Scientist: The target is an excisionase-family DNA binding domain from Corynebacterium: MKDLQNGGATRDTSPAEEALLRLNSVLEAKDSPAPVDIFVQGTEQIIAIPREIAETLQKVLAIEAAGKSVRVVPEESEFTTQQAADFLNVSRPHVVKLIDEGSLPGYKVGSHRRVSLADLQKYKNERDASQCRAVAELTALSEDLELY

The starting minibinder is: HIDFTTPPGRKIRRRMLKDLIRKNKALIKLVERTMKEFREEDGMINPIYDKQLKDLHAKDKKRVARLEGEL

The predicted pose of the binder on its target:
Amino acid sequence: MKDLQNGGATRDTSPAEEALLRLNSVLEAKDSPAPVDIFVQGTEQIIAIPREIAETLQKVLAIEAAGKSVRVVPEESEFTTQQAADFLNVSRPHVVKLIDEGSLPGYKVGSHRRVSLADLQKYKNERDASQCRAVAELTALSEDLELY
Amino acid sequence: HIDFTTPPGRKIRRRMLKDLIRKNKALIKLVERTMKEFREEDGMINPIYDKQLKDLHAKDKKRVARLEGEL
């Protein structure tokens, strides 16, 4: 973890940032839906990965370059209420409240509540958009009063 | 049109300042309510918007203090 922090200095780029820049260049140069070939030095093996996976790798490298942890889950993953709480950065009782009032779609698997990743992402995006709008409106009001 | 240095003009200016102070204080209450609502989501507000709200709150409070000093 210290290596990522040290690699963020003004003249030096982190390994993740450098890899991201190079991967971006390769993907722009090859505007083709064909698989992306990966060659590991010291081997004669070529690993062909789907272009979509190479594009996902770009996102992972960007997050890593920002010094953040990455967790990869299938888009159709089922989340427990605790996992949903971790995703939304709220308490587990709050997630249960959101499900019970219908703000967050949930369903049961046996006796346990579940929430899909898609519904969690939608809720989070709507919450962030709502916060953005609220701040923008207050800023506009403040600017109107500053014209005094 | 209005000469704010005359006795009638000074009263008009004072009324205008008091009205503006009232509007700014109402805005501060709205900002504070919004900060509370974000926290009542029992979680972390987006740090970008949290900082923007805090900066706005501080700016609006400074403006009220300036306006009150002009009374």
């Amino acid at each position: 973890m210290k290596d990522l922090q040290n690699g963020g200095a003004t003249r030096d780029t982190s390994p993740a940032e450098e890899a991201l820049l190079r991967l971006n260049s390769v993907l722009e140069a090859k505007d083709s839906p064909a698989p992306v070939d990966i060659f590991v030095q010291g081997t004669e093996q070529i690993i062909a990965i789907p272009r979509e996976i190479a594009e996902t790798l770009q996102k992972v490298l960007a997050i890593e370059a920002a010094g953040k942890s990455v967790r990869v889950v299938p888009e159709e993953s089922e989340f427990t209420t605790q996992q949903a709480a971790d995703f939304l950065n709220v308490s587990r009782p709050h997630v249960v409240k959101l499900i019970d009032e219908g703000s967050l779609p949930g369903y049961k698997v046996g006796s346990h509540r579940r929430v899909s990743l898609a519904d969690l992402q939608k809720y989070k995006n709507e919450r962030d958009a709502s916060q953005c709008r609220a701040v923008a409106e207050l800023t506009a009001l403040s600017e109107d009063l500053e014209l005094y | 049109h209005i000469d704010f240095t005359t006795p009638p003009g000074r009263k008009i200016r004072r009324r205008m300042l008091k009205d503006l102070i009232r509007k700014n204080k109402a805005l501060i209450k709205l900002v504070e309510r919004t900060m509370k609502e974000f926290r009542e989501e029992d979680g972390m507000i987006n740090p970008i918007y949290d900082k923007q709200l805090k900066d706005l709150h501080a700016k609006d409070k400074k403006r009220v203090a300036r306006l009150e000093g002009e009374l």

All structures and binding effects discussed here are computed predictions, not measurements.

What does K23E+E41P do in the binder's first helix?

Colleague: It scores about level with the starting design, which remains our reference. Binder position 23 still rests on target L145 despite the charge reversal. Proline 41 trades a backbone hydrogen bond to target H94 for packing against it.

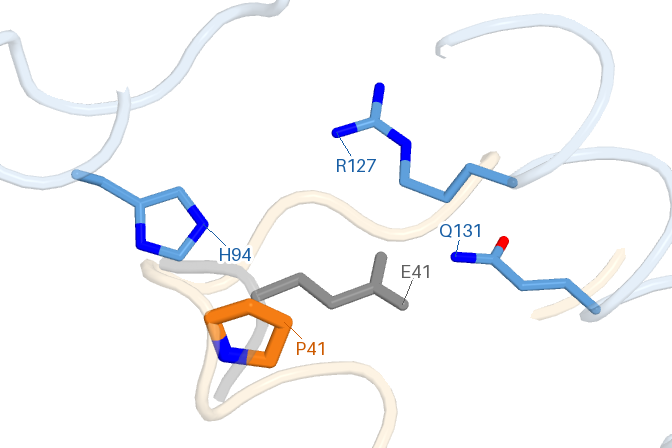
E41P beside target H94, R127 and Q131, with the old side chain gray, the new one orange and target residues blue. Only one of the repeated predictions is pictured each time, with dashes for its possible hydrogen bonds; only those that persist from model to model count as bonds in the text.

Scientist: And L27R+I45V, in helix 1 and the loop?

Colleague: That mutant is predicted to weaken binding. Binder L27 lies against target L141, S142 and L145. Arginine hydrogen-bonds to the target's L138 backbone but loses L145, and its charge may suit this greasy patch poorly. Either residue at 45 only grazes target Q131.

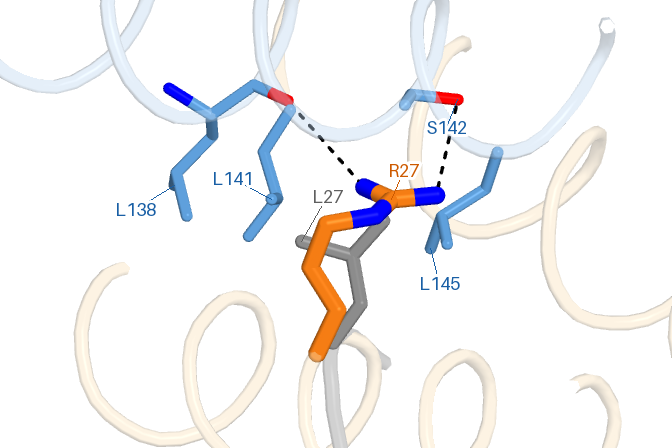
L27R with target L138, L141, S142 and L145.

Scientist: How does F38L+E40K fare, late in helix 1?

Colleague: Predicted binding hardly moves. Leucine meets target Q131 as phenylalanine does, and position 40 has only a faint contact with target H94 to lose.

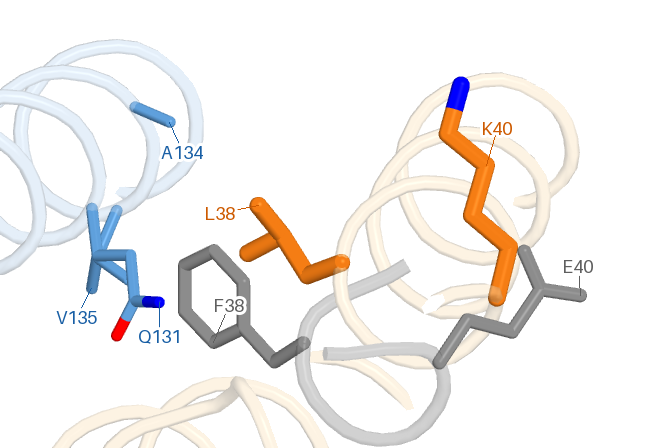
F38L+E40K with target Q131, A134 and V135.

Scientist: What about K23R+L53V, one change in each helix?

Colleague: The score is essentially unchanged. Arginine keeps the contact with target L145. The shorter valine largely withdraws from target V135, while binder F38 gains contact there, perhaps compensating.

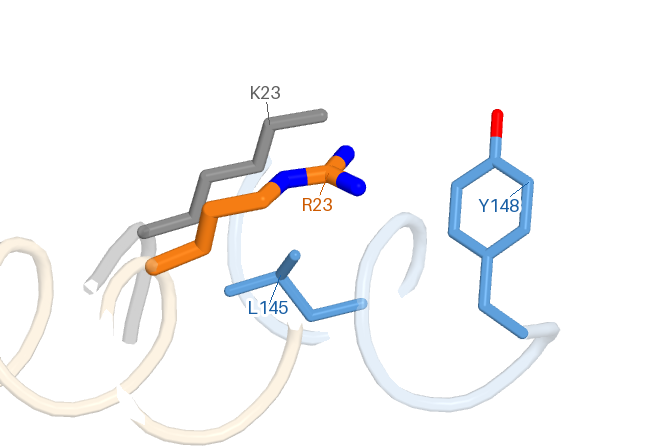
K23R with target L145 and Y148.

Scientist: What happens with L27R+E41L?

Colleague: It is far inferior by the score. Arginine again puts a charge among the target's leucines, here L138, L141 and L145, and position 41 loses its backbone hydrogen bond to target H94. Both arginine 27 mutants fare poorly, which casts suspicion on that change, though neither isolates it.

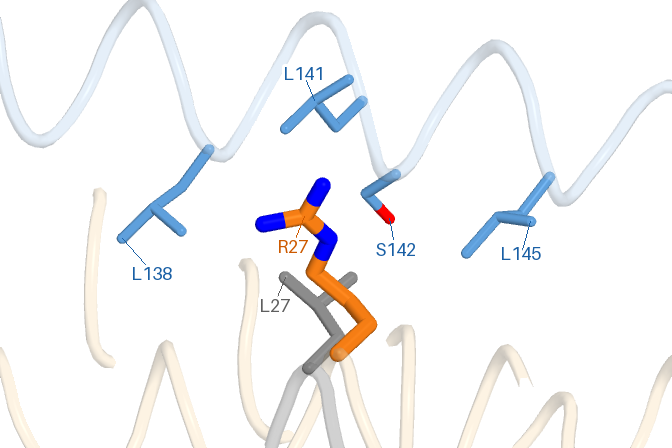
L27R with target L138, L141, S142 and L145.

Scientist: And L53P+R63K, both in helix 2?

Colleague: Binding is predicted to weaken greatly. No reliable bound arrangement emerges, so contacts cannot be compared. Proline lacks the backbone NH that a helix uses for hydrogen bonding and may distort helix 2, but the lysine could contribute too.

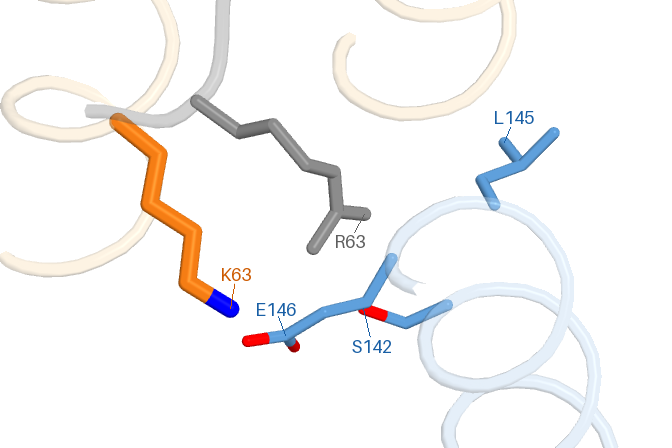
R63K laid onto the reference pose, with target S142, L145 and E146.

Scientist: How about L27V+Y49F?

Colleague: This mutant is far superior by the score and becomes the reference. Phenylalanine, early in helix 2, keeps tyrosine's contacts with target Q131, C132 and V135 and adds D128. Valine retains only target S142 from leucine's partners. Binder D42 gains hydrogen bonds to target H94 and Q131, and binder M44 reaches target V90. Removing the hydroxyl may let the loop region seat better, but the two changes share the credit.

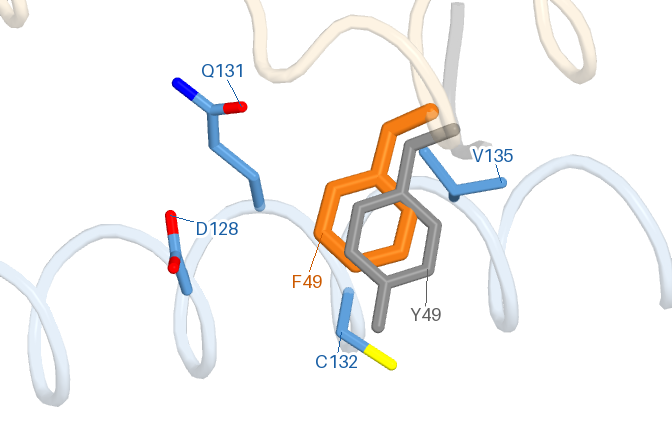
Y49F with target D128, Q131, C132 and V135.

Scientist: With those carried forward, what does M44A+R63K do?

Colleague: It is expected to weaken binding. The binder's loop methionine spans target N89, V90 and R127, which alanine scarcely reaches. Lysine 63 still touches target E146 but loses arginine's salt bridge to it and both hydrogen bonds to target S142. Either loss could matter.

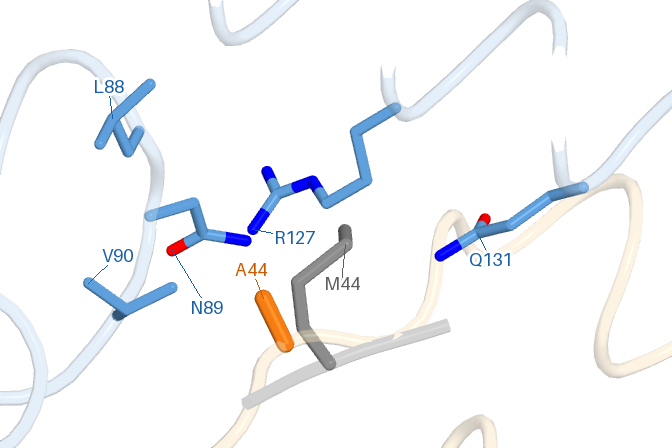
M44A with target L88, N89, V90, R127 and Q131.

Scientist: And V31I+D60L, one in each helix?

Colleague: It roughly ties with the reference, which stays. Isoleucine covers target L138 as valine does. Leucine 60 replaces a hydrogen bond to target S142 with packing, suggesting that this bond is dispensable.

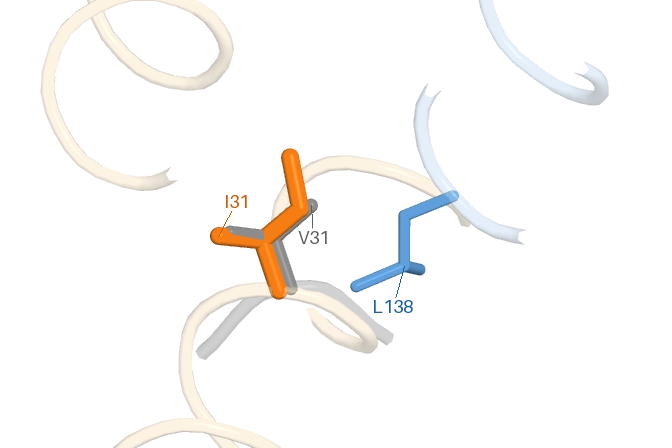
V31I with target L138.

Scientist: What comes of L20W+L30I in helix 1?

Colleague: A large weakening of binding is predicted. Tryptophan keeps target Y148 and adds a hydrogen bond to the L145 backbone, while isoleucine settles against target L138. However, binder D42 loses its bond to target H94, and binder M44 leaves target R127. The local gains may come at the cost of fit around the loop.

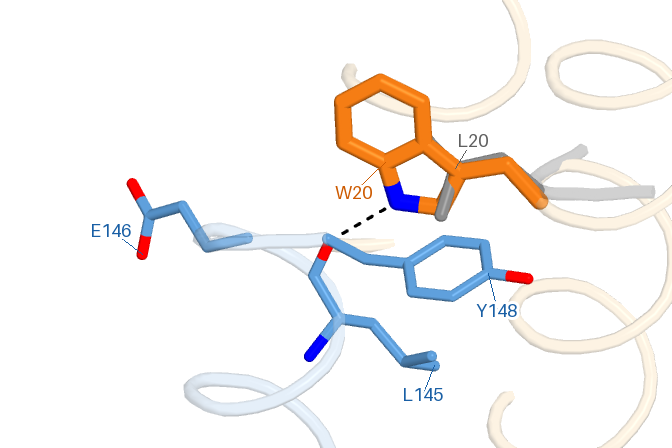
L20W with target L145, E146 and Y148.

Scientist: How does F38W+R63L compare?

Colleague: By the score, it is inferior. Leucine cannot supply arginine's hydrogen bonds to target S142 or its salt bridge with E146. Tryptophan keeps target Q131 and shifts from A134 to V135. Binder D42 loses its bond to Q131, although binder E41 gains a salt bridge with target R127.

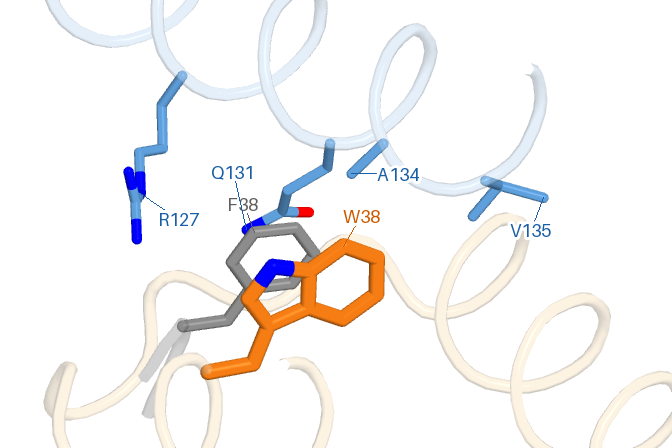
F38W with target R127, Q131, A134 and V135.

Scientist: What about L56Y+D60R, a turn apart in helix 2?

Colleague: That pair is predicted to weaken binding sharply. Tyrosine preserves leucine's contacts with target L138, T139 and S142, but position 60 gives up its S142 bond and touches target L147. Binder L20 and N24 lose target Y148 and L145, respectively, so the larger side chains may be prying this end away.

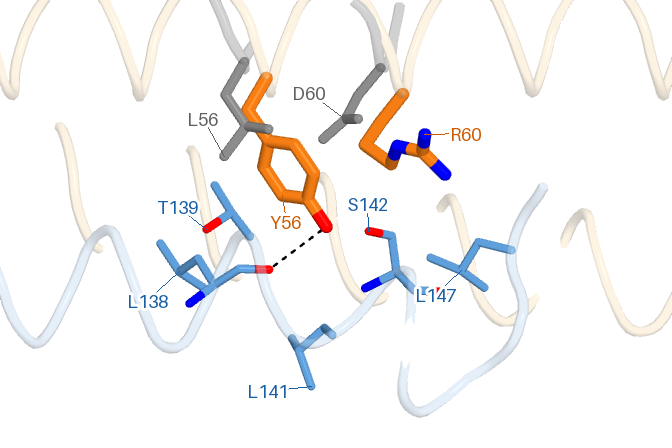
L56Y+D60R with target L138, T139, L141, S142 and L147.

Scientist: And K23I+N24F in helix 1?

Colleague: It scores as far inferior. Both positions still meet target L145, and phenylalanine adds E146. Yet binder D60 now lies near that same glutamate, where like charges may repel, and binder M44 loses its backbone hydrogen bond to target Q131.

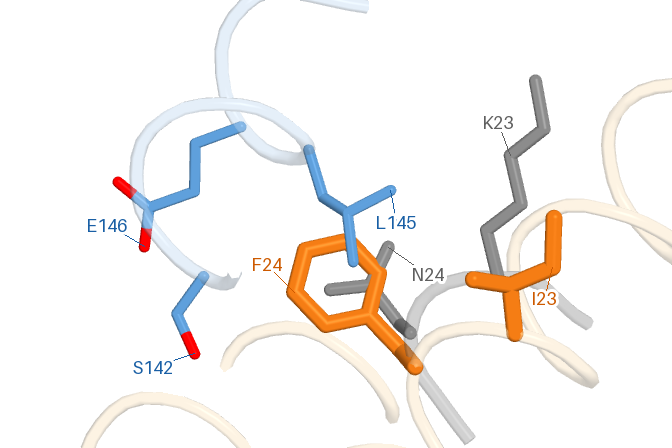
K23I+N24F with target S142, L145 and E146.

Scientist: What does F38A+E41Q give?

Colleague: Little difference in predicted binding, so the reference stands. Alanine surrenders most of the ring's packing against target Q131 and A134, while glutamine 41 gains a backbone hydrogen bond to target H94. Either the ring matters little or the effects offset each other.

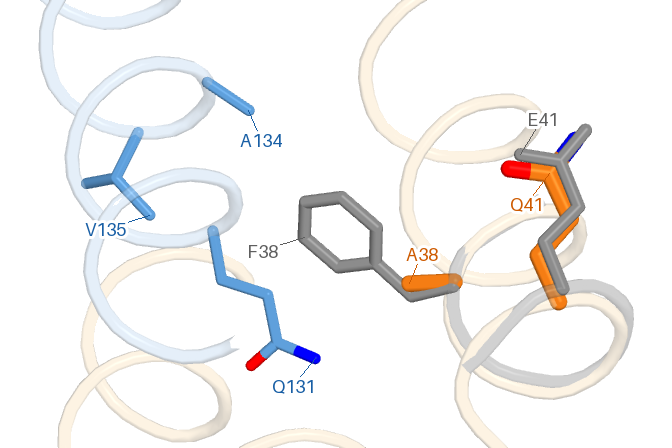
F38A+E41Q with target Q131, A134 and V135.

Scientist: D42E+R63K preserves both charges. How does it do?

Colleague: It is far inferior by the score. Here lysine keeps all of arginine's listed interactions with target S142 and E146, which points toward position 42, at the end of helix 1. Aspartate there bonds to target H94 and Q131 and leans on R127. Glutamate, one carbon longer, bonds to target S91 instead and merely packs against H94.

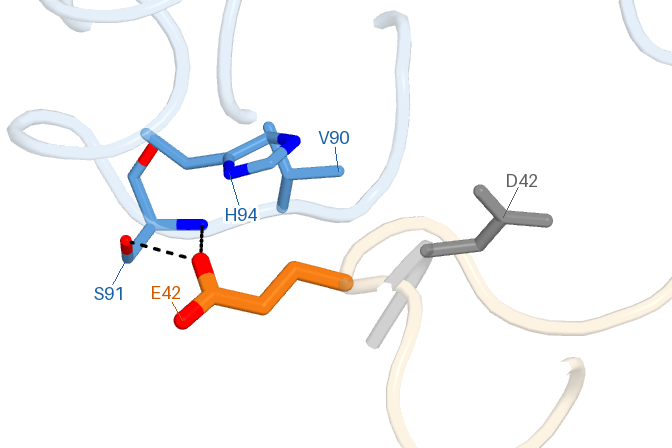
D42E with target V90, S91 and H94, the old binder laid onto the new pose.

Scientist: And T34M+M44H, in helix 1 and the loop?

Colleague: Modelled binding weakens considerably. Methionine 34 keeps target L138 and adds A134. Histidine hydrogen-bonds to target N89 but loses V90, R127 and Q131, and binder D42 also lets go of the latter two. A flexible, nonpolar side chain seems to suit position 44 better than a polar ring.

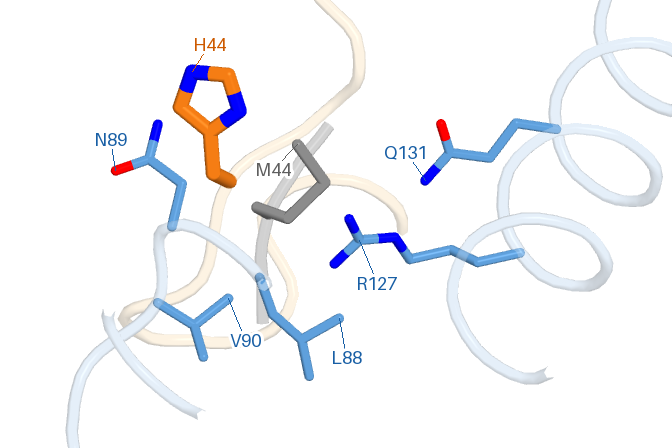
M44H with target L88, N89, V90, R127 and Q131.

Scientist: What happens with F38L+G69K?

Colleague: The score puts it far below the reference. Leucine retains target Q131 but not A134, and position 69, near the end of helix 2, has no lasting target contact either way. The contacts do not explain this, especially as earlier mutants tolerate leucine or alanine at 38.

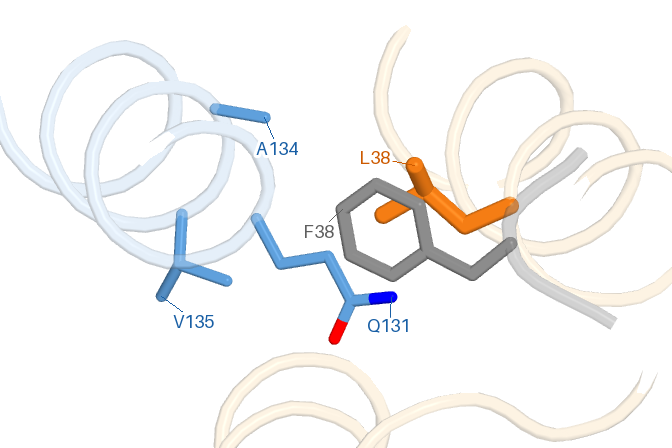
F38L with target Q131, A134 and V135.

Scientist: How about E40K+D42E?

Colleague: It is predicted to weaken binding greatly. Lysine 40 loses only glancing contacts, but glutamate 42 forfeits aspartate's bonds to target H94 and Q131 and just brushes N89, V90 and S91. Together, the two D42E mutants suggest that side-chain length matters here.

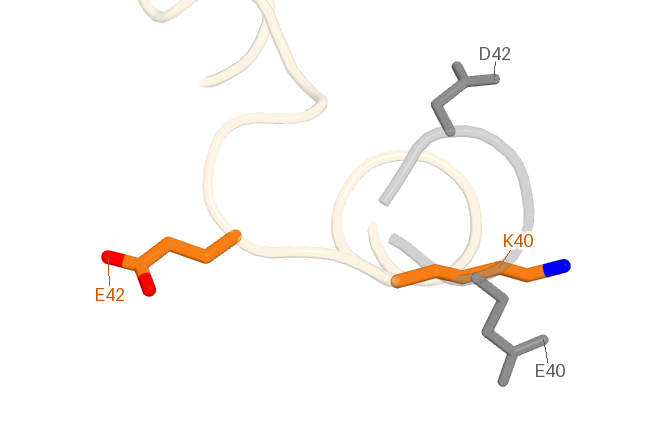
E40K+D42E, with the old binder laid onto the new pose.

Scientist: And E41R+L53F?

Colleague: This pair is predicted to strengthen binding and becomes the reference. Where glutamate only skims the target, arginine 41 makes a backbone hydrogen bond to H94 and a hydrogen bond to S130. Phenylalanine 53 extends leucine's contact with target V135 to A134 and L138, plausibly covering that nonpolar surface more fully, although binder F49 loses V135. Neither change is isolated.

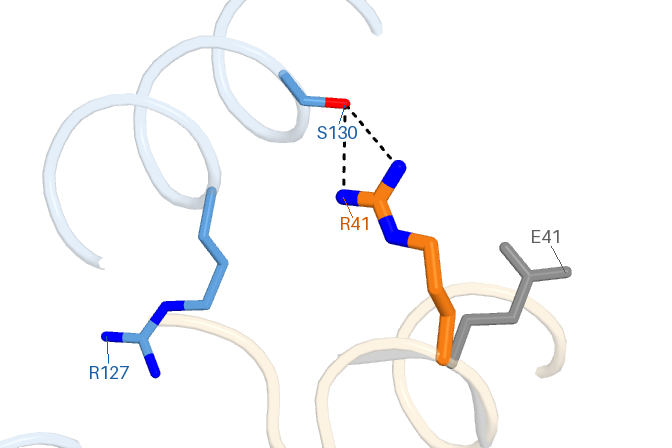
E41R with target R127 and S130.

Scientist: Which design is best overall?

Colleague: The one carrying L27V+E41R+Y49F+L53F, which is far superior to the start by the score and has a confidently predicted interface. Its sequence is: HIDFTTPPGRKIRRRMLKDLIRKNKAVIKLVERTMKEFRERDGMINPIFDKQFKDLHAKDKKRVARLEGEL

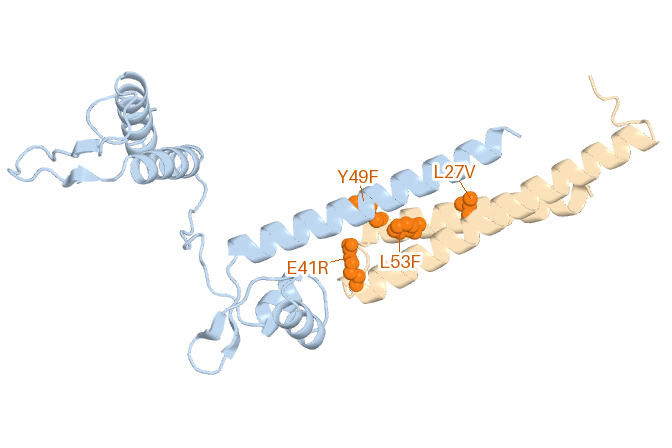
The final complex, with the target pale blue, the binder pale orange and side chains that differ from the start as orange spheres.

Scientist: So what does this target want from a binder?

Colleague: The predictions favor largely nonpolar packing along the target helix, with polar anchors at both ends. Binder F49 covers target D128, Q131 and C132, while binder F53, L56, L30, V31 and T34 gather around target L138. Valine appears to suit binder position 27.

Around the binder's loop, they favor a short aspartate at 42 bonding to target H94 and Q131, methionine at 44 spanning target N89, V90 and R127, and arginine at 41 reaching target S130. At the other end, binder R63 holds target S142 and E146 more consistently than lysine does.

They disfavor arginine at 27, glutamate at 42, alanine or histidine at 44, proline at 53, leucine at 63, and bulky aromatics at 20, 24 or 56. Because the changes come in pairs, each single-position preference remains an inference.